# Swapping side chains on a minibinder for a STAS domain-containing protein

Our target is a STAS domain-containing protein from Halobacteria.

Target sequence: MNDDTHLSLMRVGENMIASLPPHPSDSTIDELQERVLTRLNQTDAERINGVILDVESVQTVDSFFARTIVETAKMVELMGVRPVLVGISPPIAITATELGFDLGNIDTALNTDTALDMLSDDIQ

Starting binder: SLETAIEEFKEAIEKAALENDEEKMNSTVEAFKFLANLYGGGNVAIQRAMKDALKDYLRELKKDKDKDVDPEFVDEFIELIEEAFEEVVRNN

Co-folded model of the target and the binder:
């Protein structure tokens, strides 16, 4: 199965949901970051208020994946857009912590429905 | 799911204990605090169940004749998990 066919970006209201397949290659992970940031930089498109990074399906976790996902969330936040990580597993959390990231500074949710509710309520 | 998360934590705990990996122990404890907040959402009973499951597993590792774990390392792991649980509850 082609990794590109499993990478998903979709718009739901004012928010974007970016999803990864179970075994994303490094290039697929890089593509997710590039496509999210490129979309946020488009001045001639409708605004994106929040970005959901959905990693619930991901089963293959290494340092490159963990770093790239957390860095993508931080870059989204720096652009004035609210990121929400969905589906963080213990391997992801442990790996991110080993890399020195503080996951407590990024909004997280167990699923996309909860993440969308968080973004629609504009609650801190 | 919560059950899957607990099983994945047990795998990380066992690896850290078998290797006496202090860095992985500390990272696992920090990850526990993060995920106890995420899965518990302020529900102490869920947070306690997660903490108890991990502590019970560490006690099983310490008793397992086929596992070559350092009892003092395991005792430290258990203590850190309990301290992390208390911190999670305080921050609810």
């Amino acid at each position: 199965m082609n990794d590109d066919t499993h990478l998903s970006l979709m718009r739901v209201g004012e928010n974007m949901i970016a999803s990864l397949p179970p075994h994303p290659s490094d290039s697929t992970i890089d593509e997710l970051q590039e496509r999210v940031l490129t979309r946020l930089n488009q001045t001639d498109a409708e605004r994106i208020n929040g970005v959901i990074l959905d990693v619930e399906s991901v089963q293959t976790v290494d340092s490159f994946f963990a770093r790239t996902i957390v860095e993508t969330a931080k870059m989204v936040e720096l652009m004035g857009v609210r990121p929400v990580l969905v589906g963080i597993s213990p391997p992801i959390a442990i790996t991110a912590t080993e890399l020195g990231f503080d996951l407590g500074n990024i909004d997280t949710a167990l699923n996309t429905d909860t993440a969308l509710d968080m973004l629609s309520d504009d609650i801190q | 799911s919560l059950e899957t998360a607990i099983e994945e934590f047990k795998e990380a705990i066992e690896k850290a204990a078998l290797e006496n990996d202090e860095e992985k122990m500390n990272s696992t404890v920090e990850a526990f605090k993060f995920l106890a907040n995420l899965y518990g959402g302020g529900n102490v009973a869920i947070q306690r169940a997660m903490k108890d499951a991990l502590k019970d597993y560490l006690r099983e590792l310490k008793k397992d004749k086929d596992k070559d774990v350092d009892p003092e390392f395991v005792d430290e792991f258990i203590e850190l998990i309990e301290e992390a649980f208390e911190e999670v509850v305080r921050n609810n």

None of these binders has been made or tested, so every structure and outcome is computed rather than measured.

## K24R + Q47E

We begin with K24R + Q47E, and this variant ranks higher than the starting binder. On binder helix 2, K24 forms a salt bridge with target E98; arginine keeps it and also rests against that glutamate. Position 47, on helix 3, has no lasting target contact either way. We cannot divide the credit, and both swaps enter the template, our best design so far.

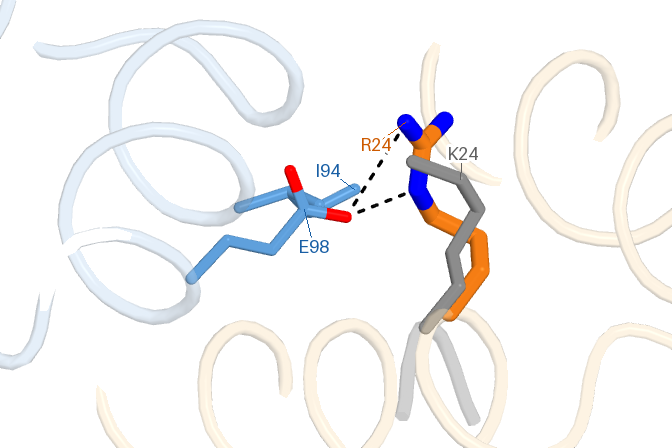
K24R beside target I94 and E98, with the old side chain gray, the new one orange and target residues blue. Only one of the repeated predictions is pictured each time, with dashes for its possible hydrogen bonds; the text goes by what most predictions agree on, which may be fewer bonds.

## A12I + F34M

With A12I + F34M, the variant ranks lower than the template. On binder helix 1, A12 only grazes target I94, whereas isoleucine meets P90, P91 and I94. On helix 2, methionine keeps the contacts of F34 with target I88, L103 and T108. Nothing in these contacts explains the drop.

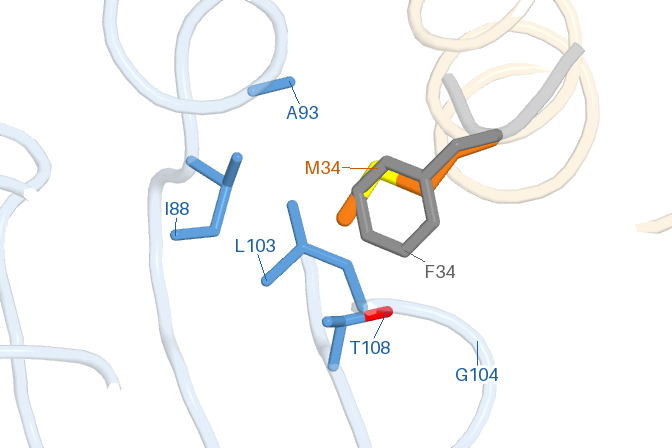
F34M among target I88, L103 and T108.

## E8P

E8P comes out far behind in the prediction. Proline still touches target P90 and P91, but binder A5 and F9 lose P90, and R24 no longer nestles against target E98. New contacts with target T97 and A93 do not compensate. Proline may distort helix 1, though losing the glutamate could matter in itself.

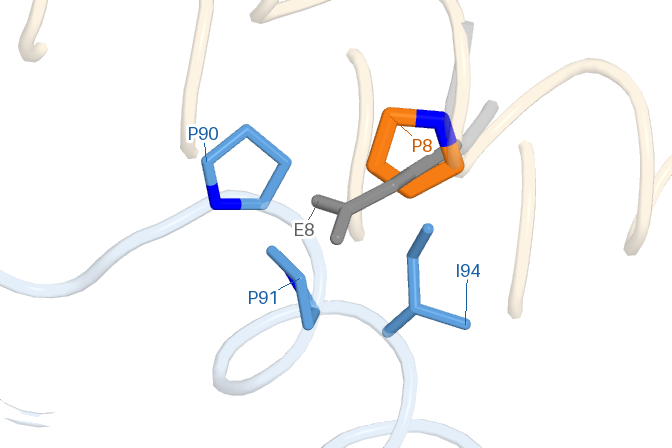
E8P near target P90 and P91, with the old binder laid onto the new pose.

## A31I + F34G

Next is A31I + F34G, which ranks far lower. In the template, binder A31 sits against target A93 and I94, a helical turn from F34. The variant has no reliable placement, so we can only infer a cause: isoleucine may crowd a tight spot, while glycine removes a hydrophobic ring and may loosen the helix.

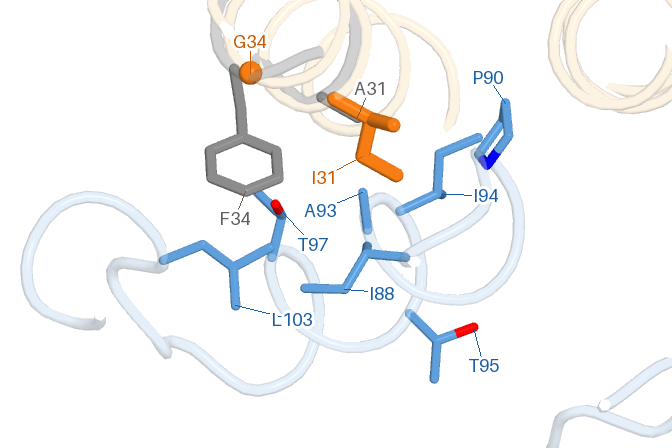
A31I + F34G laid onto the earlier design's pose, near target I88, A93, I94 and L103.

## F9A + L35P

The pair F9A + L35P is predicted to weaken binding greatly. Binder F9 and L35 both lean on target P90, with L35 also reaching A93; after the swaps, the binding geometry is uncertain. Either stripping away the ring or putting proline inside helix 2 could be responsible.

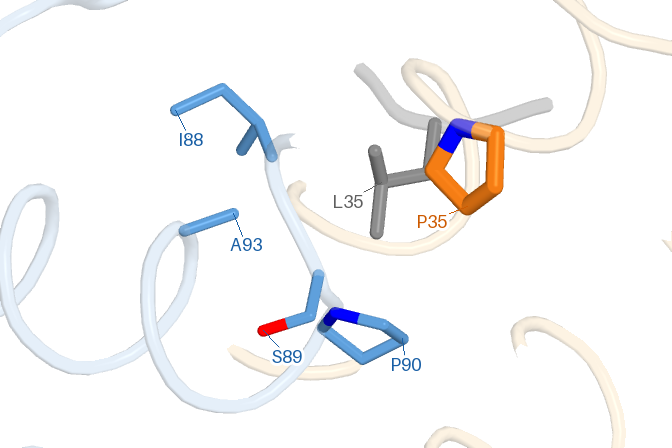
L35P beside target I88, S89, P90 and A93.

## F9L + F34M

F9L + F34M ranks far below the template. The binder's rings faced target P90 and the patch around I88 and L103, and without them no dependable arrangement emerges. M34 did sit on that patch when paired with A12I, which casts suspicion on F9L without isolating it.

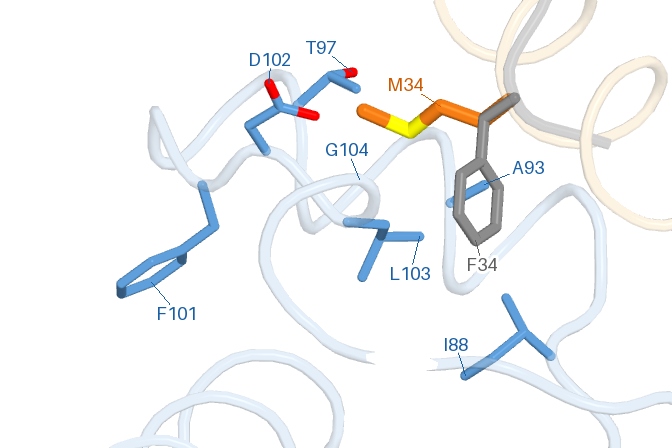
F34M with target I88, A93, F101 and L103.

## E8Y + L35M

Now take E8Y + L35M, which falls far behind in the prediction. Both positions keep their partners, with tyrosine adding target I94 and methionine adding I88 and S89. Elsewhere, binder F34 gains target A93, but R24 loses its close fit against E98 and T28 leaves I94. Perhaps the new side chains shift helix 2 unfavorably.

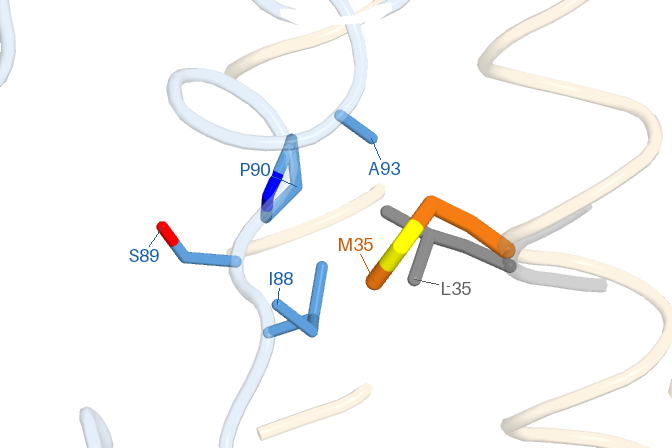
L35M next to target I88, S89, P90 and A93.

## F9L + Y39T

Combining F9L + Y39T gives a much lower rank. Binder F9 and Y39 had rested on target P90 and L110 respectively, and the variant cannot be placed with confidence. Threonine may be too short to reach L110, but F9L again clouds the reading.

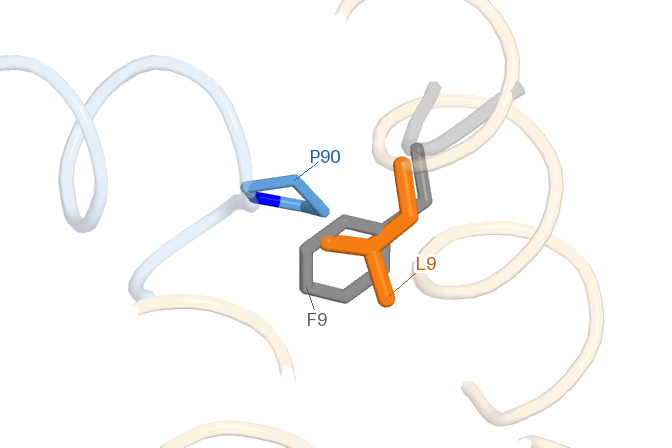
F9L beside target P90, with the variant laid onto the earlier design's pose.

## F34V

On its own, F34V is predicted to weaken binding. Valine keeps target L103 but loses I88 and T108, and binder L35 slips off target A93. The likely lesson is that a short, branched side chain cannot span this patch as phenylalanine does.

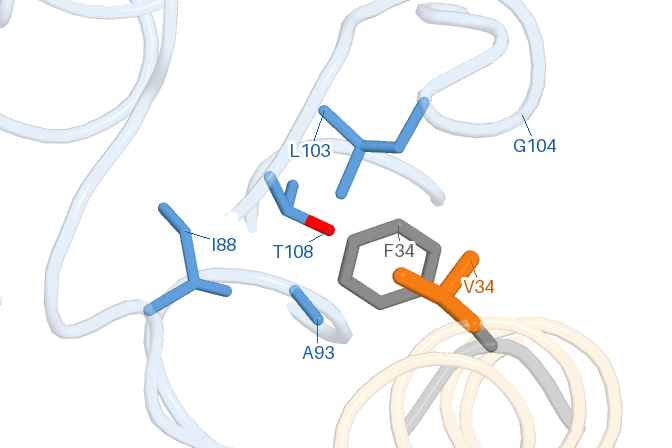
F34V among target I88, A93, L103 and T108.

## S27K + L38V

The variant S27K + L38V ranks far lower. In the template, binder S27 lies against target T97 and E98, and L38 covers T108, A109 and L110. There is no trustworthy new pose to inspect. Lysine may be too bulky despite the nearby negative charge, or valine too short.

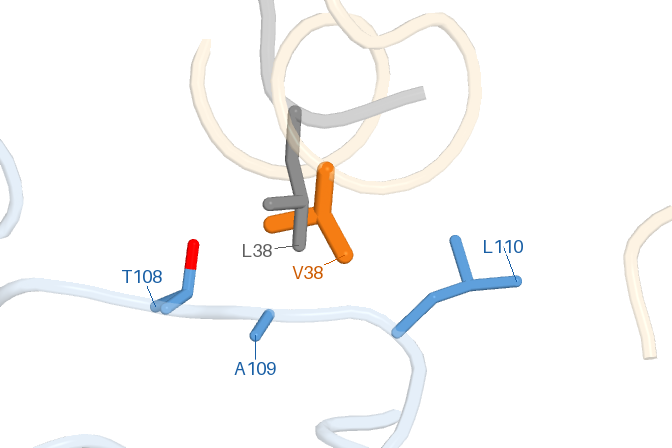
L38V facing target T108, A109 and L110.

## S27A

S27A comes out ahead in the prediction and joins the template. Alanine touches target T97 and E98 just as serine did, while binder R24 fits less closely against E98 but keeps its salt bridge. The contacts do not explain the gain; alanine's stronger preference for a helix, or the removal of a hydroxyl from a snug site, might.

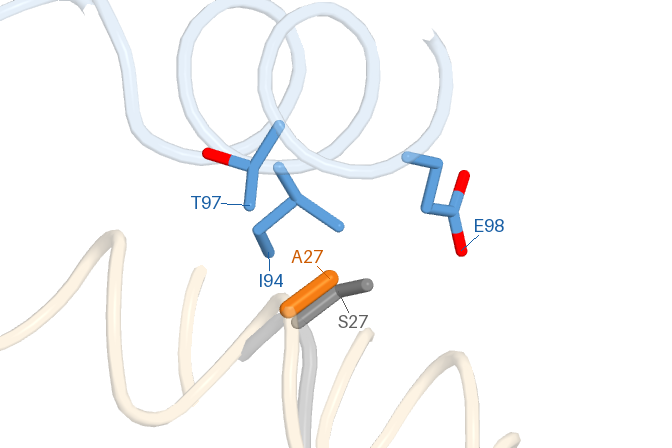
S27A beside target I94, T97 and E98.

## A5L + R24I

With A5L + R24I, the rank is about level, and the template stays. Leucine meets target P90 as binder A5 did. Isoleucine gives up the arginine's contact with target I94 and its salt bridge, merely brushing E98. That bridge may be dispensable, unless L5 offsets its loss.

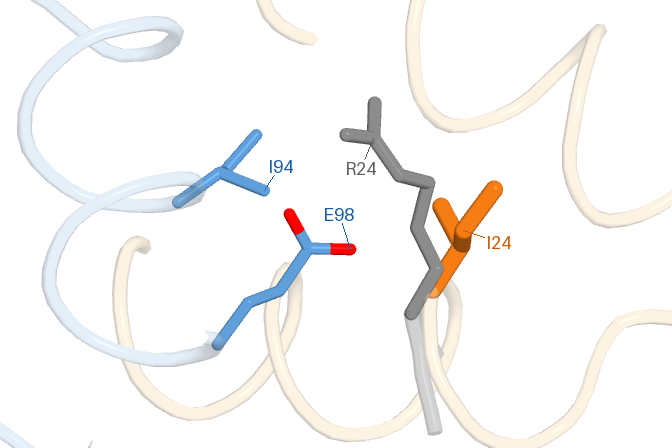
R24I near target I94 and E98.

## F9Y + L35I

F9Y + L35I ranks lower. Both positions hold on to target P90, tyrosine adds I94 and isoleucine adds A93. Binder Y39 even gains a hydrogen bond to the backbone of target I88. The cost is not visible in these contacts, though burying a hydroxyl or putting a beta-branched residue at position 35 could contribute.

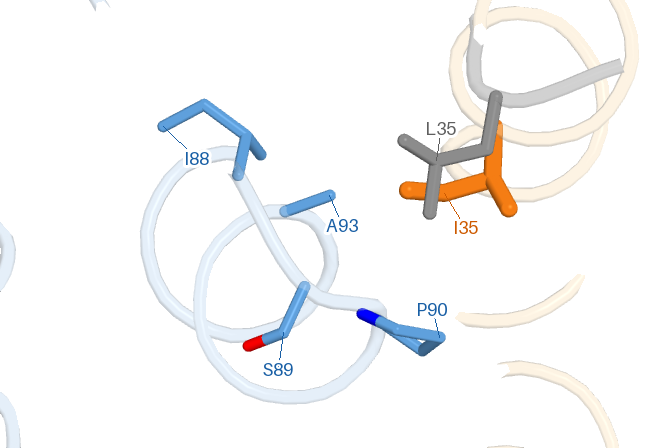
L35I alongside target I88, S89, P90 and A93.

## E8F + E23Y

For E8F + E23Y, the prediction is much weaker binding. Binder E8 had lain against target P90 and P91, while E23, on helix 2, only skimmed E98. With aromatic rings replacing both acids, the binder's position is unresolved, and we cannot assign the blame.

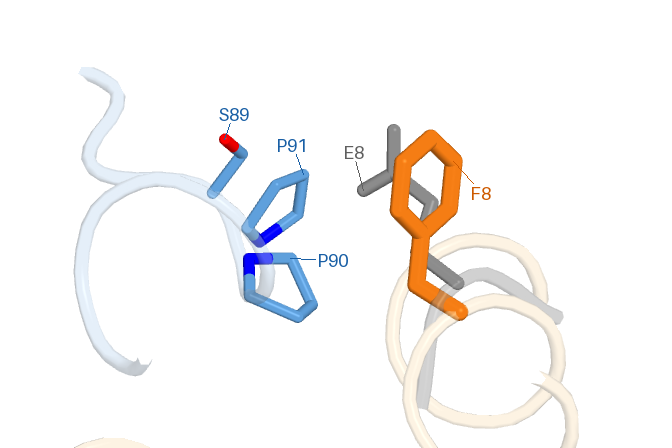
E8F near target S89, P90 and P91.

## F9L

Here is F9L alone, and it ranks far lower. Binder F9 rested on target P90, and with leucine no convincing complex emerges. This swap is therefore enough to do the damage in this template. Aromatic rings often stack well against proline, which may be what leucine cannot supply.

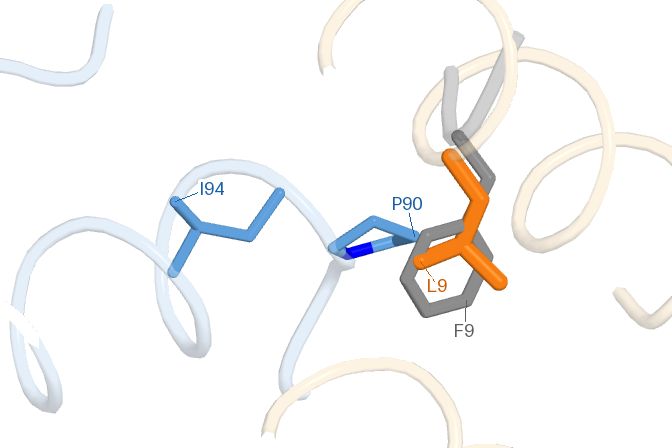
F9L laid onto the earlier design's pose, beside target P90 and I94.

## E8V

The single swap E8V lands far behind in the prediction. Glutamate's contact with target P90 and P91 gives way to an uncertain placement. Valine, like proline, suits helices less well, but the variants with aromatic residues here also fared badly, so glutamate's charge or shape may matter too.

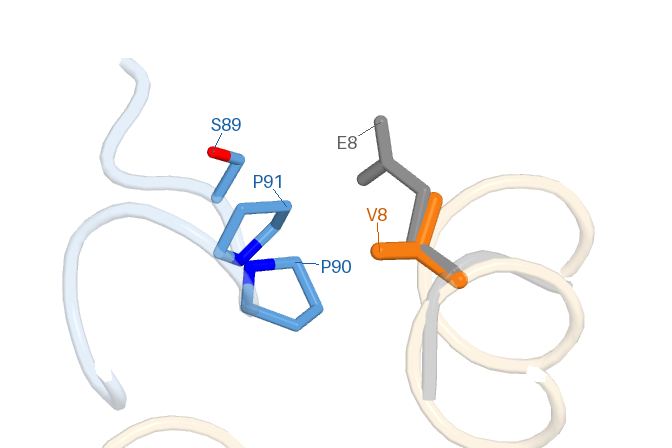
E8V with target S89, P90 and P91.

## E8K + F34Y

Together, E8K + F34Y are predicted to weaken binding sharply. Lysine reverses the charge at binder position 8 while still touching target P90 and P91. Tyrosine retains target L103 but loses I88 and T108, perhaps because its hydroxyl displaces the ring. Either swap could account for the fall.

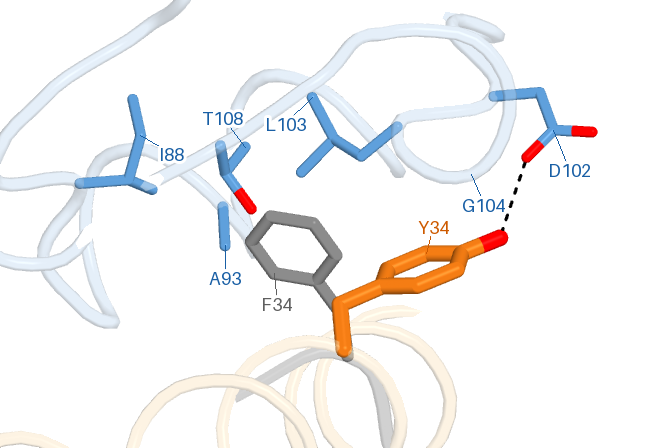
F34Y among target I88, L103 and T108.

## T28I + A49E

T28I + A49E ranks higher, and both swaps enter the template. On binder helix 2, isoleucine meets target I94 as threonine did, plausibly giving that hydrophobic neighbor a better match. Position 49, on helix 3, makes no persistent target contact before or after, but an indirect contribution from A49E remains possible.

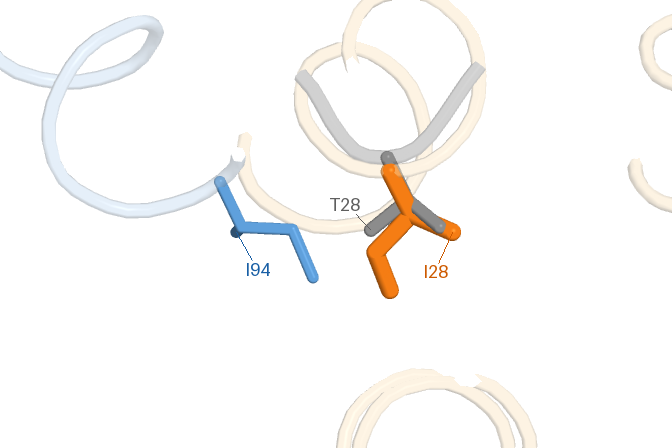
T28I beside target I94.

## What this target wants

The best design overall carries K24R + S27A + T28I + Q47E + A49E. It ranks far higher than the start, and its interface is predicted with confidence.

Final binder: SLETAIEEFKEAIEKAALENDEERMNAIVEAFKFLANLYGGGNVAIEREMKDALKDYLRELKKDKDKDVDPEFVDEFIELIEEAFEEVVRNN

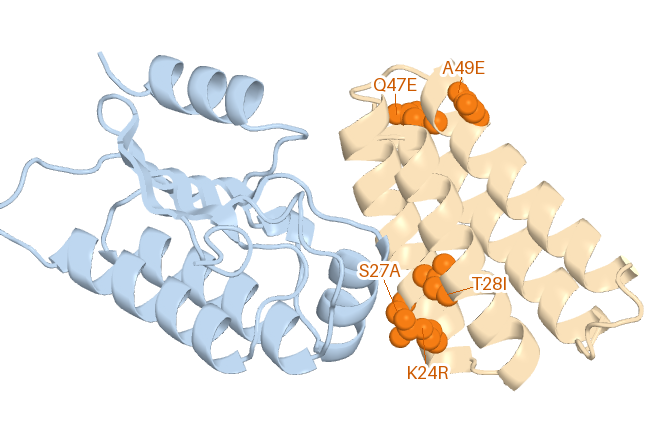
The whole final complex, with the target pale blue, the binder pale orange and side chains that differ from the start as orange spheres.

So what do the predictions favor? On binder helix 1, they favor A5, E8 and F9 gathered around target P90, with E8 also reaching P91 and F9 reaching I94. Keep that glutamate and that phenylalanine: every variant replacing either ranks lower, and single swaps at each cost a great deal.

On helix 2, they favor a mostly hydrophobic face with carefully matched sizes. Small alanines suit position 27, against target T97 and E98, and position 31, against A93 and I94. Binder I28 also meets I94, and F34 spans target I88, L103 and T108. Binder L35 covers target P90 and A93, while L38 and Y39 cover the loop around L110. Binder R24 pairs with target E98, though this position seems more forgiving. Remember that our evidence at positions 5, 24, 28, 31, 35, 38 and 39 comes only from paired swaps.

The predictions argue against proline or glycine in these helices, against shrinking the large hydrophobic side chains, and tentatively against bulk at positions 27 and 31. They also warn against chasing contacts for their own sake, since several variants touch the target in new places and still come out behind.